# Designing an antibody Fv against a filamentous hemagglutinin domain protein

The target is a filamentous hemagglutinin N-terminal domain-containing protein from Oceanivirga salmonicida; the sequence used here may be just one domain of it. The site is a mixed surface of strands and loops, largely polar or charged, with a few hydrophobic side chains.

Target sequence: IVVDKDTDAYLKEKNGTKIVNIATPTKKGVSHSKFKDFSVDKNGAVINNKYEDSRSELINDTVEGNKNLKEGVAKVALFDVTGQNKSELKGTIEALSKNDLSVILSNENGITVDGANFINIHNMTLTTSKVKDNDGKLEYSKL

Starting antibody Fv: VH: QVQLQQPGTDLVKPGASVKLSCKASGYTFTVLYFHWVKQRPGQGLEWIGNIRPNIGKVNQNEKFKNKATLTVDKSSSTAYMHLSSLTSEDSAVYYCAITQNAYMYWGQGTTLTVSS VL: DIVMTQSQKFMSTSVGDRVSVTCKASQNVLKFLAWYQQKPGQSPKALIYSASNRASGVPDRFTGSGSGTDFTLTISDVQSEDLTEYFCEQLASLPQTFGGGTKLEIK

Co-folded model of the target and the binder:
């Protein structure tokens, strides 16, 4: 997982597991994070949608709160892969979220799933379409 | 719900080794870690370590690194703990457990007696 | 290692009383503390998680409070089946550690 420019999303790591601190949400609750590369290895990844410190079941340890969420948490996390590699999901993806969180992974280069499981994710959408946030309404473009 | 099955008792001689088992049934796809906990009468509970069944990754309490070896058979959803060089101090109830929502869900325990 | 201390090993009480069991952590565990009940010959059963949330099926007479280092399990209107042993556990940091236990006995 490699964060791109033009996003305030940031990465941490604990015990070999990546922690994705999602970008600041809009007033409509859409967090748009941009990545040069988004693949998840067998160690898995944690999507951090909490401002306070919380416990990750996947890491089996505490995770520092996401500083981007001071003014509110996301309802939808849009992960927009801007690089040229496909996404390979080979491990468990956990969301740290009090309320339901929907996650959209958009990668025009393709997405493969091989042994991935999801914890505390209300809805996981995997698409090769471009996704645009139009004031809280997510619009998918045809390829 | 996950159910955890452990043998009730085991009797072994000092100096021997033993392999304790913990079989999970039910919603086993929700099991991220098997935990092992030792309970001696009057001495409370000690966390021995855990193992991730999908990848075999072990986190172990330093106190037990030369005593206990944790393994898992993913195909049968069974966790194992091998205890070596047994002494009377190893006589205890050994629980397996899984963590859900920041607490443990416990098996019934295996009572291990180490006696001449 | 984070040391969990339950300063009272035994507490005497009567049916209908209100009793409080305390647990102190040697380091800040935030709210990542669980309370367990253990009856003789049985495995532990979760009562409280995240310091103050009741586990499924746990009666309202069990309440948890505290954060950081000082935690309390309160039993209102003690019943005869509550006269057993209680442990705290911290889950904030490995190794996970337990309090020494507090046994409630009839007065």
């Amino acid at each position: 997982i490699v964060v791109d420019k033009d996003t305030d999303a940031y990465l941490k790591e604990k015990n070999g597991t990546k922690i994705v601190n999602i970008a600041t949400p809009t007033k409509k609750g859409v967090s748009h994070s941009k990545f040069k590369d988004f693949s998840v290895d067998k160690n898995g990844a944690v999507i951090n949608n909490k401002y306070e410190d919380s416990r990750s079941e996947l890491i089996n340890d505490t995770v520092e709160g996401n500083k981007n969420l001071k003014e509110g948490v996301a309802k939808v996390a849009l992960f927009d892969v801007t690089g040229q590699n496909k996404s390979e999901l080979k491990g468990t993806i956990e969301a740290l979220s009090k309320n339901d969180l929907s996650v959209i992974l958009s990668n025009e280069n393709g997405i493969t799933v091989d042994g991935a499981n999801f914890i505390n994710i209300h809805n996981m959408t995997l698409t090769t379409s471009k996704v645009k946030d139009n004031d809280g309404k997510l619009e998918y473009s045809k390829l | 719900q996950v159910q955890l099955q452990q043998p009730g008792t085991d009797l072994v001689k000092p100096g021997a080794s033993v392999k304790l088992s913990c079989k999970a049934s039910g919603y086993t796809f929700t099991v991220l870690y098997f935990h092992w906990v030792k309970q001696r009468p009057g001495q409370g509970l000690e966390w021995i370590g855990n193992i991730r069944p999908n990848i075999g990754k072990v986190n172990q309490n330093e106190k037990f690194k030369n005593k206990a070896t944790l393994t898992v058979d993913k195909s049968s959803s069974t966790a194992y703990m091998h205890l070596s060089s047994l002494t009377s101090e190893d006589s205890a109830v050994y629980y397996c457990a899984i963590t859900q929502n920041a607490y443990m869900y416990w098996g019934q325990g295996t009572t291990l007696t180490v006696s001449s | 290692d984070i040391v969990m201390t339950q300063s009272q090993k035994f507490m005497s009480t009567s049916v209908g009383d209100r009793v409080s069991v305390t647990c102190k952590a040697s380091q800040n565990v935030l709210k990542f503390l669980a309370w367990y009940q253990q009856k003789p010959g049985q495995s532990p059963k979760a009562l409280i998680y995240s310091a103050s949330n009741r586990a499924s099926g746990v009666p309202d007479r069990f309440t948890g409070s505290g954060s950081g280092t000082d935690f309390t399990l309160t039993i209102s209107d003690v019943q005869s089946e509550d006269l057993t042993e209680y442990f705290c556990e911290q889950l904030a940091s490995l190794p996970q550690t337990f309090g020494g236990g507090t046994k409630l006995e009839i007065k």

Residues are numbered sequentially along each chain, without an antibody numbering scheme. Every structure and outcome below is computed, and none rests on a binding measurement.

The site centers on the target stretch from Asp53 to Thr62. In the starting model, the light chain covers target Asp53, Ser54 and Arg55. The heavy chain meets target Glu57, Leu58, Asn60 and Ile119, and reaches loop residues Asn15, Lys42 and Asn43. Each step makes one change to the best design so far and is judged against that design.

## 1. Heavy-chain N101P

Heavy-chain Asn101, in CDR-H3, has no steady contact with the target and is changed to proline. The calculation favors the change, and it is carried forward. Pro101 only grazes target Glu57, so direct contact explains little. Proline restricts the backbone and may hold the loop in a shape that suits the site.

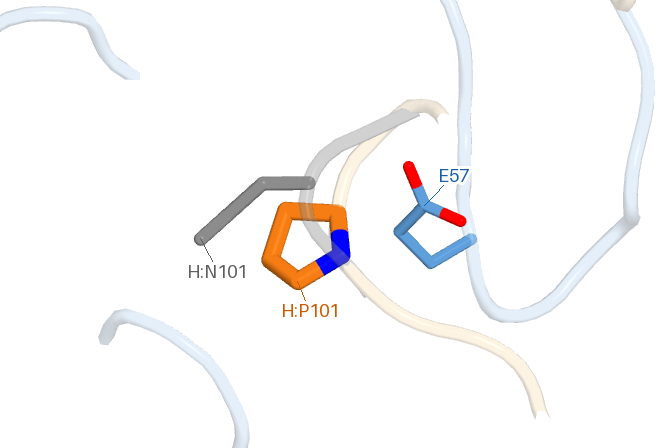
Heavy-chain N101P, with the old side chain in gray, the new one in orange and target Glu57 in blue. The close-ups each come from a single predicted structure, whose polar contacts are dashed; only those that persist from model to model count as bonds in the text.

## 2. Light-chain Q96R

Arginine replaces light-chain Gln96, a CDR-L3 residue that brushes target Arg55. This is strongly disfavored by the calculation, and glutamine stays. The Fv can no longer be placed reliably on the target. A plausible cause is that a longer, positively charged side chain both crowds and repels the target's arginine.

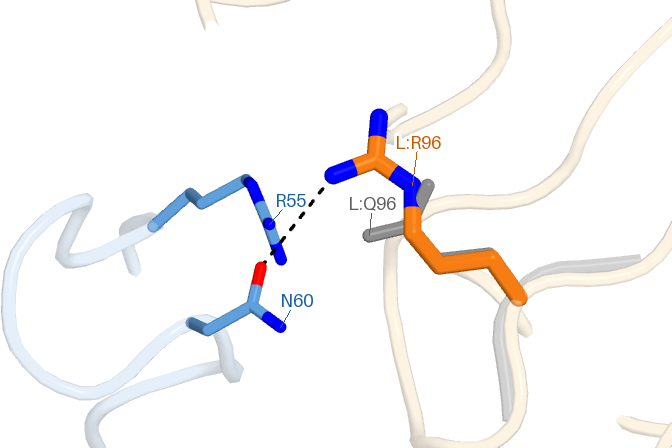
Light-chain Q96R with target Arg55 and Asn60.

## 3. Heavy-chain R52L

In CDR-H2, heavy-chain Arg52 hydrogen-bonds to the backbone of target Asn43; this step makes it leucine. The calculation disfavors the change by a wide margin, so it is dropped. No dependable arrangement of the complex emerges. Leucine is shorter and its side chain cannot donate a hydrogen bond, which probably costs the heavy chain an anchor on this target loop.

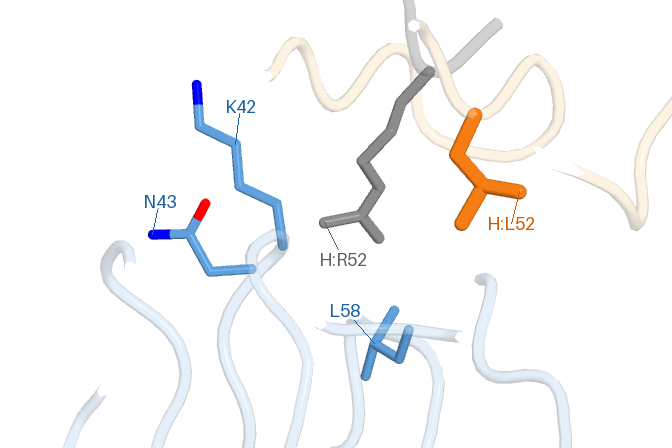
Heavy-chain R52L with target Lys42, Asn43 and Leu58.

## 4. Light-chain A92F

Light-chain Ala92, in CDR-L3, uses its backbone to hydrogen-bond with target Thr62, including that residue's own backbone. Phenylalanine in its place is strongly disfavored, and alanine is retained. The modelled complex is too uncertain for new contacts to be read. Backbone pairing requires a close approach, which a bulky ring may obstruct.

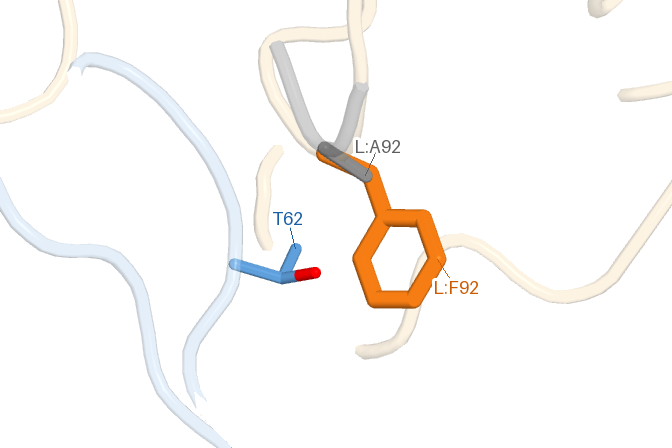
Light-chain A92F with target Thr62.

## 5. Light-chain L91D

Light-chain Leu91, also in CDR-L3, lies against target Arg55 and hydrogen-bonds to it through the leucine backbone. The change is to aspartate. It is heavily disfavored by the calculation and is discarded.

Although a salt bridge to the arginine looks possible on paper, the model finds no trustworthy binding geometry. Leucine probably supplies a fitted nonpolar surface, whereas aspartate would have to shed water without any assurance of a well-aligned charge pair.

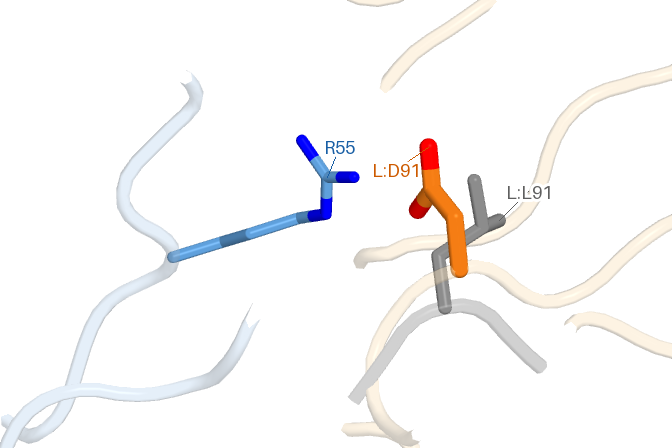
Light-chain L91D with target Arg55.

## 6. Light-chain F32W

Tryptophan replaces light-chain Phe32, whose ring rests on target Ser54 and Arg55 from CDR-L1. The change is favored by the calculation and joins heavy-chain N101P in the best design so far. Trp32 touches the same target residues. Its broader ring likely covers them more fully, and aromatic faces are generally good partners for arginine.

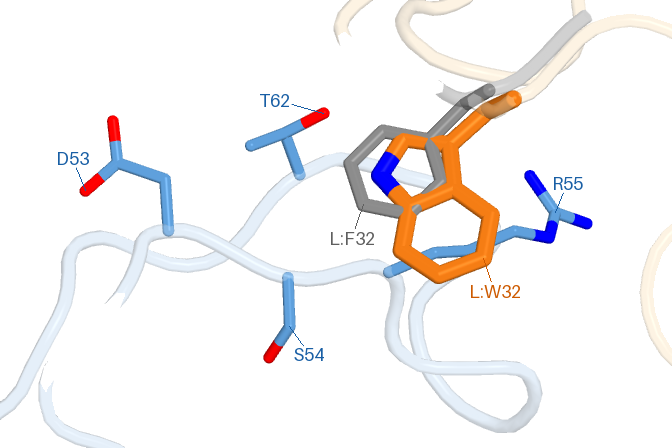
Light-chain F32W with target Asp53, Ser54, Arg55 and Thr62.

## 7. Light-chain A92N

This step changes light-chain Ala92, the backbone partner of target Thr62, to asparagine. The calculation strongly disfavors it, leaving alanine in place. The position of the Fv on the target becomes uncertain. Since a modest polar side chain fares poorly just as a large aromatic one does, limited room or altered backbone geometry is a likelier cause than polarity.

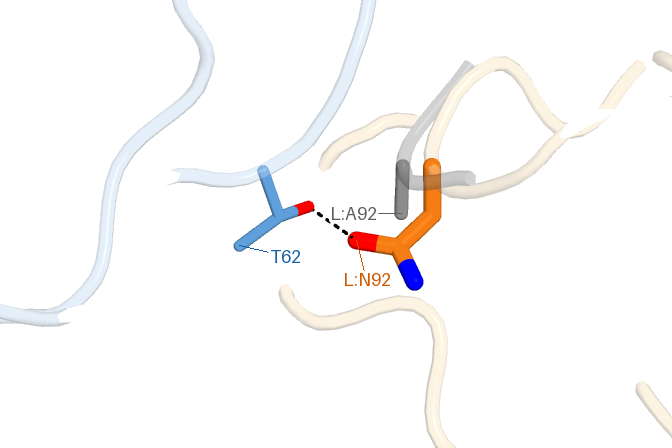
Light-chain A92N with target Thr62.

## 8. Heavy-chain I55R

Heavy-chain Ile55, in CDR-H2, sits against target Lys42 and is changed to arginine. The result is sharply disfavored, and isoleucine stays. There is no reliable model of the new contacts. Isoleucine can lie along the hydrocarbon part of a lysine, while arginine presumably spoils that fit and brings like charges together.

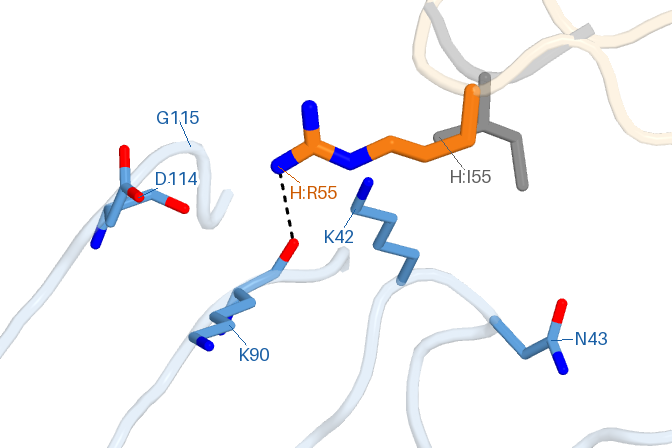
Heavy-chain I55R with target Lys42, Asn43, Lys90, Asp114 and Gly115.

## 9. Light-chain L91F

Phenylalanine takes the place of light-chain Leu91, which holds target Arg55 through packing and a backbone hydrogen bond. The calculation disfavors this change, and it is not kept.

Phe91 preserves both kinds of contact, but losses appear elsewhere. Heavy-chain Tyr33 no longer presses against target Leu58, and the backbone of heavy-chain Ala102 loses its hydrogen bond to target Glu57. The larger ring may shift how the whole Fv sits. Together with the aspartate result, this suggests that the position needs leucine's shape as well as its nonpolar character.

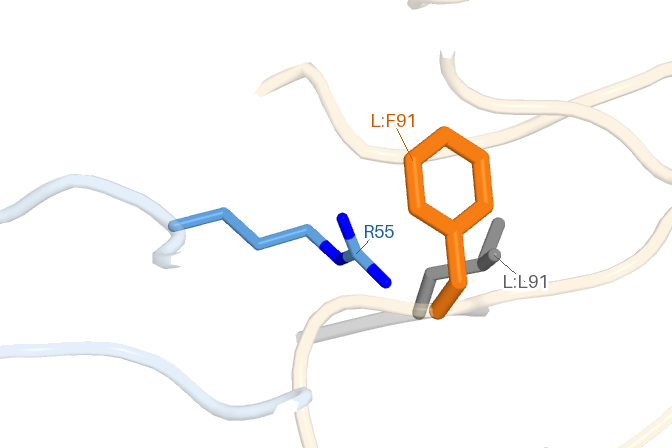
Light-chain L91F with target Arg55.

## 10. Light-chain W32Q

Light-chain Trp32, which covers target Ser54 and Arg55, becomes glutamine. This is strongly disfavored by the calculation, so tryptophan remains. Gln32 still meets Arg55 but gives up Ser54. Packing also disappears between heavy-chain Tyr33 and target Leu58, and between light-chain Leu94 and target Asn60. A broad, rigid ring seems to seat the interface in a way that a flexible amide cannot.

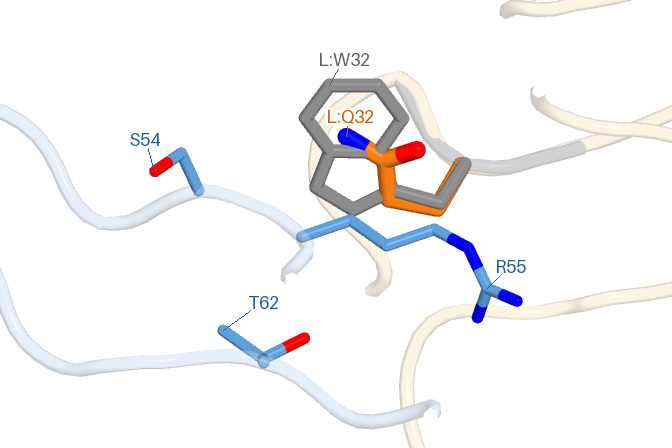
Light-chain W32Q with target Ser54, Arg55 and Thr62.

## 11. Light-chain L30P

In CDR-L1, light-chain Leu30 leans on target Asp53; here it is changed to proline. The calculation heavily disfavors the change, and leucine is retained.

Pro30 makes no lasting target contact. Light-chain Gln96 gains a hydrogen bond to target Asn60, but light-chain Leu94 loses its packing against that residue, as does heavy-chain Tyr33 against target Leu58. Unlike the proline in step 1, this one removes an existing contact, and it may also distort the loop that carries light-chain Trp32.

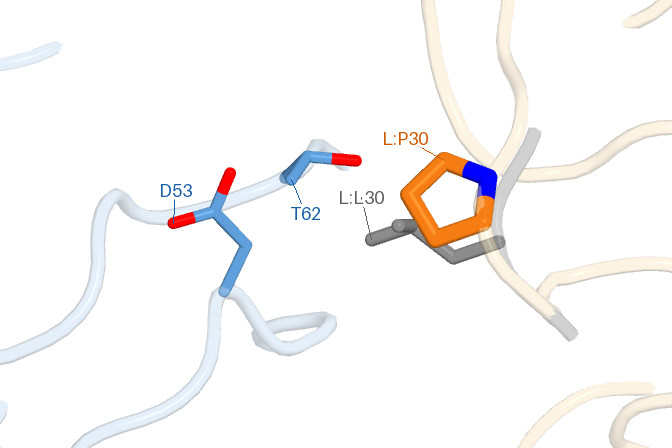
Light-chain L30P with target Asp53 and Thr62.

## 12. Heavy-chain Y33A

Heavy-chain Tyr33, in CDR-H1, hydrogen-bonds to the backbone of target Leu58 and nestles against both Leu58 and Asn60. Cutting it back to alanine is strongly disfavored, and the change is dropped. The prediction no longer settles on a credible complex. The ring and its hydroxyl go together, so the likely cause is their combined loss, with neither singled out.

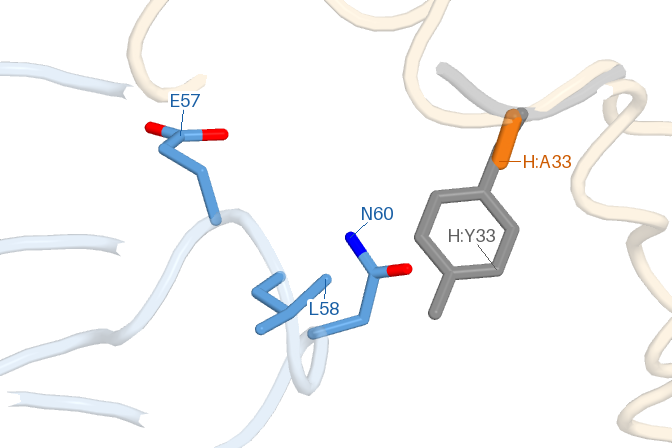
Heavy-chain Y33A with target Glu57, Leu58 and Asn60.

## 13. Heavy-chain R52K

Lysine replaces heavy-chain Arg52, the hydrogen-bond partner of the target Asn43 backbone. The calculation disfavors it by a large margin, and arginine stays. As with leucine, the Fv cannot be positioned with confidence. Positive charge alone is evidently insufficient; the position probably depends on the reach and flat hydrogen-bonding head of arginine.

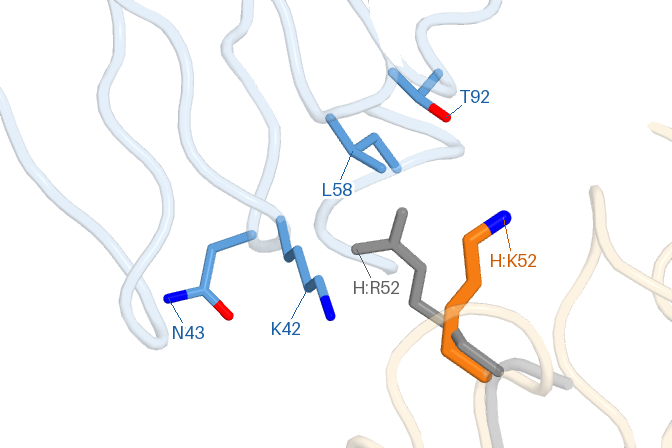
Heavy-chain R52K with target Lys42, Asn43, Leu58 and Thr92.

## 14. Heavy-chain Y33H

Heavy-chain Tyr33, which contacts target Leu58 and Asn60 and bonds to the Leu58 backbone, is changed to histidine. The calculation rates the two about equally, so the best design so far keeps tyrosine.

His33 reproduces those contacts and adds a hydrogen bond to target Asn60, while heavy-chain Lys57 gains one to target Asn43. Set beside alanine, this suggests that a ring able to donate a hydrogen bond is what matters. The added bonds bring no clear benefit, perhaps because they only replace bonds to water.

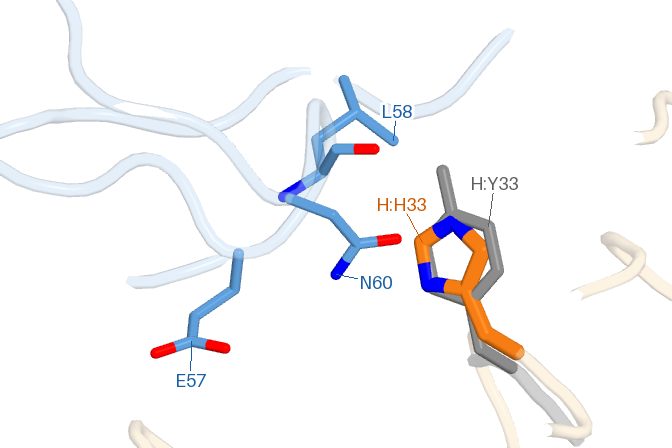
Heavy-chain Y33H with target Glu57, Leu58 and Asn60.

## 15. Light-chain S93T

Light-chain Ser93, in CDR-L3, has only glancing contact with target Asp61 and becomes threonine. The change is neither favored nor disfavored to any clear degree, and serine stays. Thr93 lightly touches target Asp61 and Thr62. Its extra methyl group appears to find room without burying enough surface to matter.

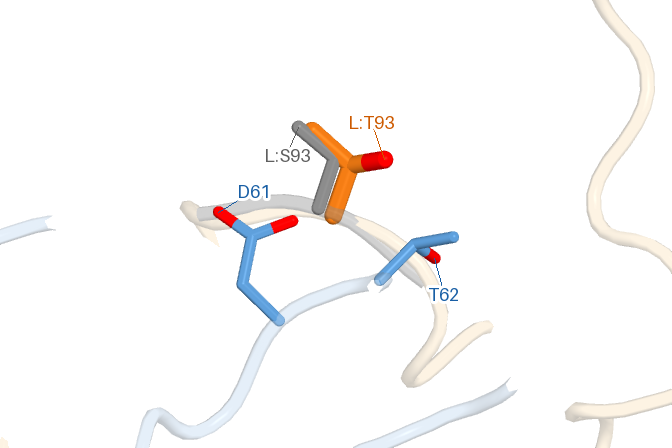
Light-chain S93T with target Asp61 and Thr62.

## 16. Light-chain A92Y

Tyrosine replaces light-chain Ala92, whose backbone is hydrogen-bonded to target Thr62. The calculation strongly disfavors the change, and it is discarded.

Tyr92 lies against target Ser54, Arg55 and Thr62, and light-chain Gln96 gains a hydrogen bond to target Asn60, but the backbone bonding to Thr62 is gone. Also lost are the packing of light-chain Leu30 with target Asp53, that of heavy-chain Tyr33 with target Leu58, and the backbone bond from heavy-chain Ala102 to target Glu57. All three replacements for Ala92 are larger than it, which supports the inference that added bulk disrupts the close backbone pairing.

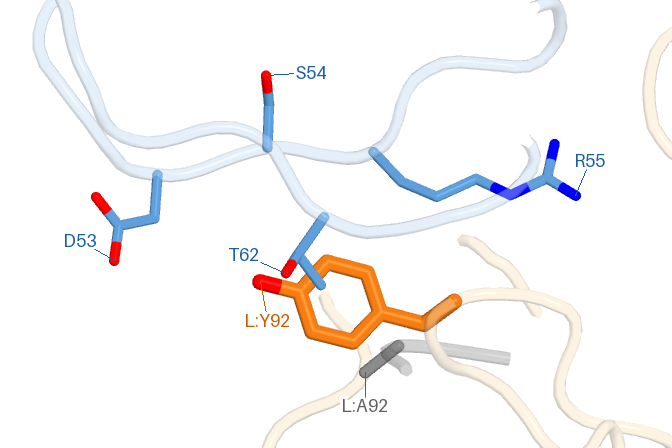
Light-chain A92Y with target Asp53, Ser54, Arg55 and Thr62.

## 17. Light-chain L94Q

Light-chain Leu94, in CDR-L3, rests against target Asn60 and is changed to glutamine. This is favored by the calculation and is carried forward.

Gln94 keeps the packing, hydrogen-bonds to Asn60 and bonds through its backbone to target Asp61. Target Asn60 also gains a hydrogen bond with light-chain Gln96 while losing one with heavy-chain Asn50. An amide can both cover an asparagine and satisfy its polar groups, which probably makes it a better match than leucine, though the benefit cannot be assigned to any single bond.

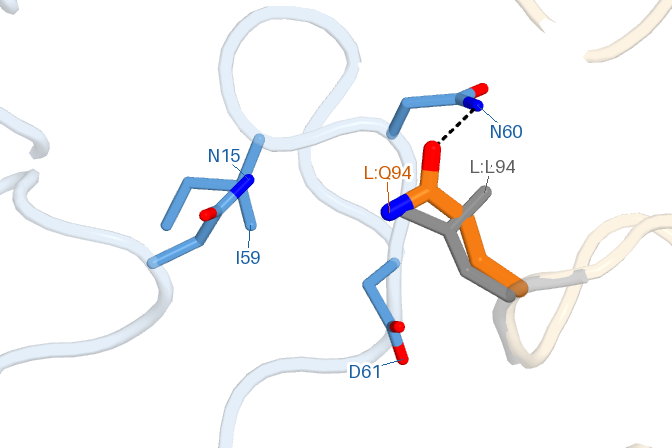
Light-chain L94Q with target Asn15, Ile59, Asn60 and Asp61.

## The resulting design

The best design overall carries heavy-chain N101P with light-chain F32W and L94Q. The calculation strongly favors it over the starting Fv, and its interface is predicted with confidence.

Final sequence: VH: QVQLQQPGTDLVKPGASVKLSCKASGYTFTVLYFHWVKQRPGQGLEWIGNIRPNIGKVNQNEKFKNKATLTVDKSSSTAYMHLSSLTSEDSAVYYCAITQPAYMYWGQGTTLTVSS VL: DIVMTQSQKFMSTSVGDRVSVTCKASQNVLKWLAWYQQKPGQSPKALIYSASNRASGVPDRFTGSGSGTDFTLTISDVQSEDLTEYFCEQLASQPQTFGGGTKLEIK

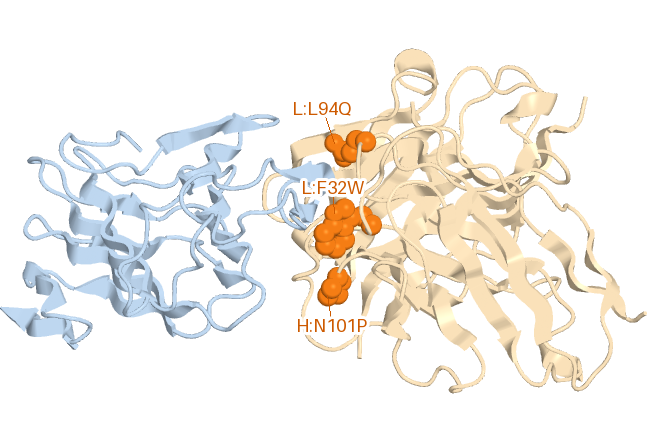
The whole final complex, with the target in pale blue, the Fv in pale orange and the side chains that differ from the start as orange spheres.

## What this target wants from a binder

Around target Ser54 and Arg55, the predictions favor a broad aromatic at light-chain position 32, with tryptophan the best of those tried, and leucine at light-chain position 91. Light-chain Leu30 covers target Asp53 alongside them. Target Thr62 is best met by backbone pairing, with a small residue, alanine, at light-chain position 92.

At target Leu58 and Asn60, they favor side chains that both pack and hydrogen-bond: tyrosine or histidine at heavy-chain position 33, and glutamine at light-chain position 94. The target loop at Lys42 and Asn43 is best served by heavy-chain Ile55 and Arg52. Proline is favored at heavy-chain position 101, possibly for loop shape.

Other features of the final model are untested. Heavy-chain Leu32 lies against target Glu57, Leu58 and Ile119, heavy-chain Lys57 and Asn59 hydrogen-bond to target Asn15, and light-chain Lys31 sits near the like charge of target Lys50.

The predictions argue against new positive charge beside target Arg55 or Lys42, aspartate at light-chain position 91, extra bulk at light-chain positions 91 and 92, and proline at light-chain position 30. They also disfavor removing the ring at heavy-chain position 33 or light-chain position 32, or exchanging heavy-chain Arg52 even for lysine. Overall, they favor refining the existing fit while preserving the hydrogen bonds to the target's backbone.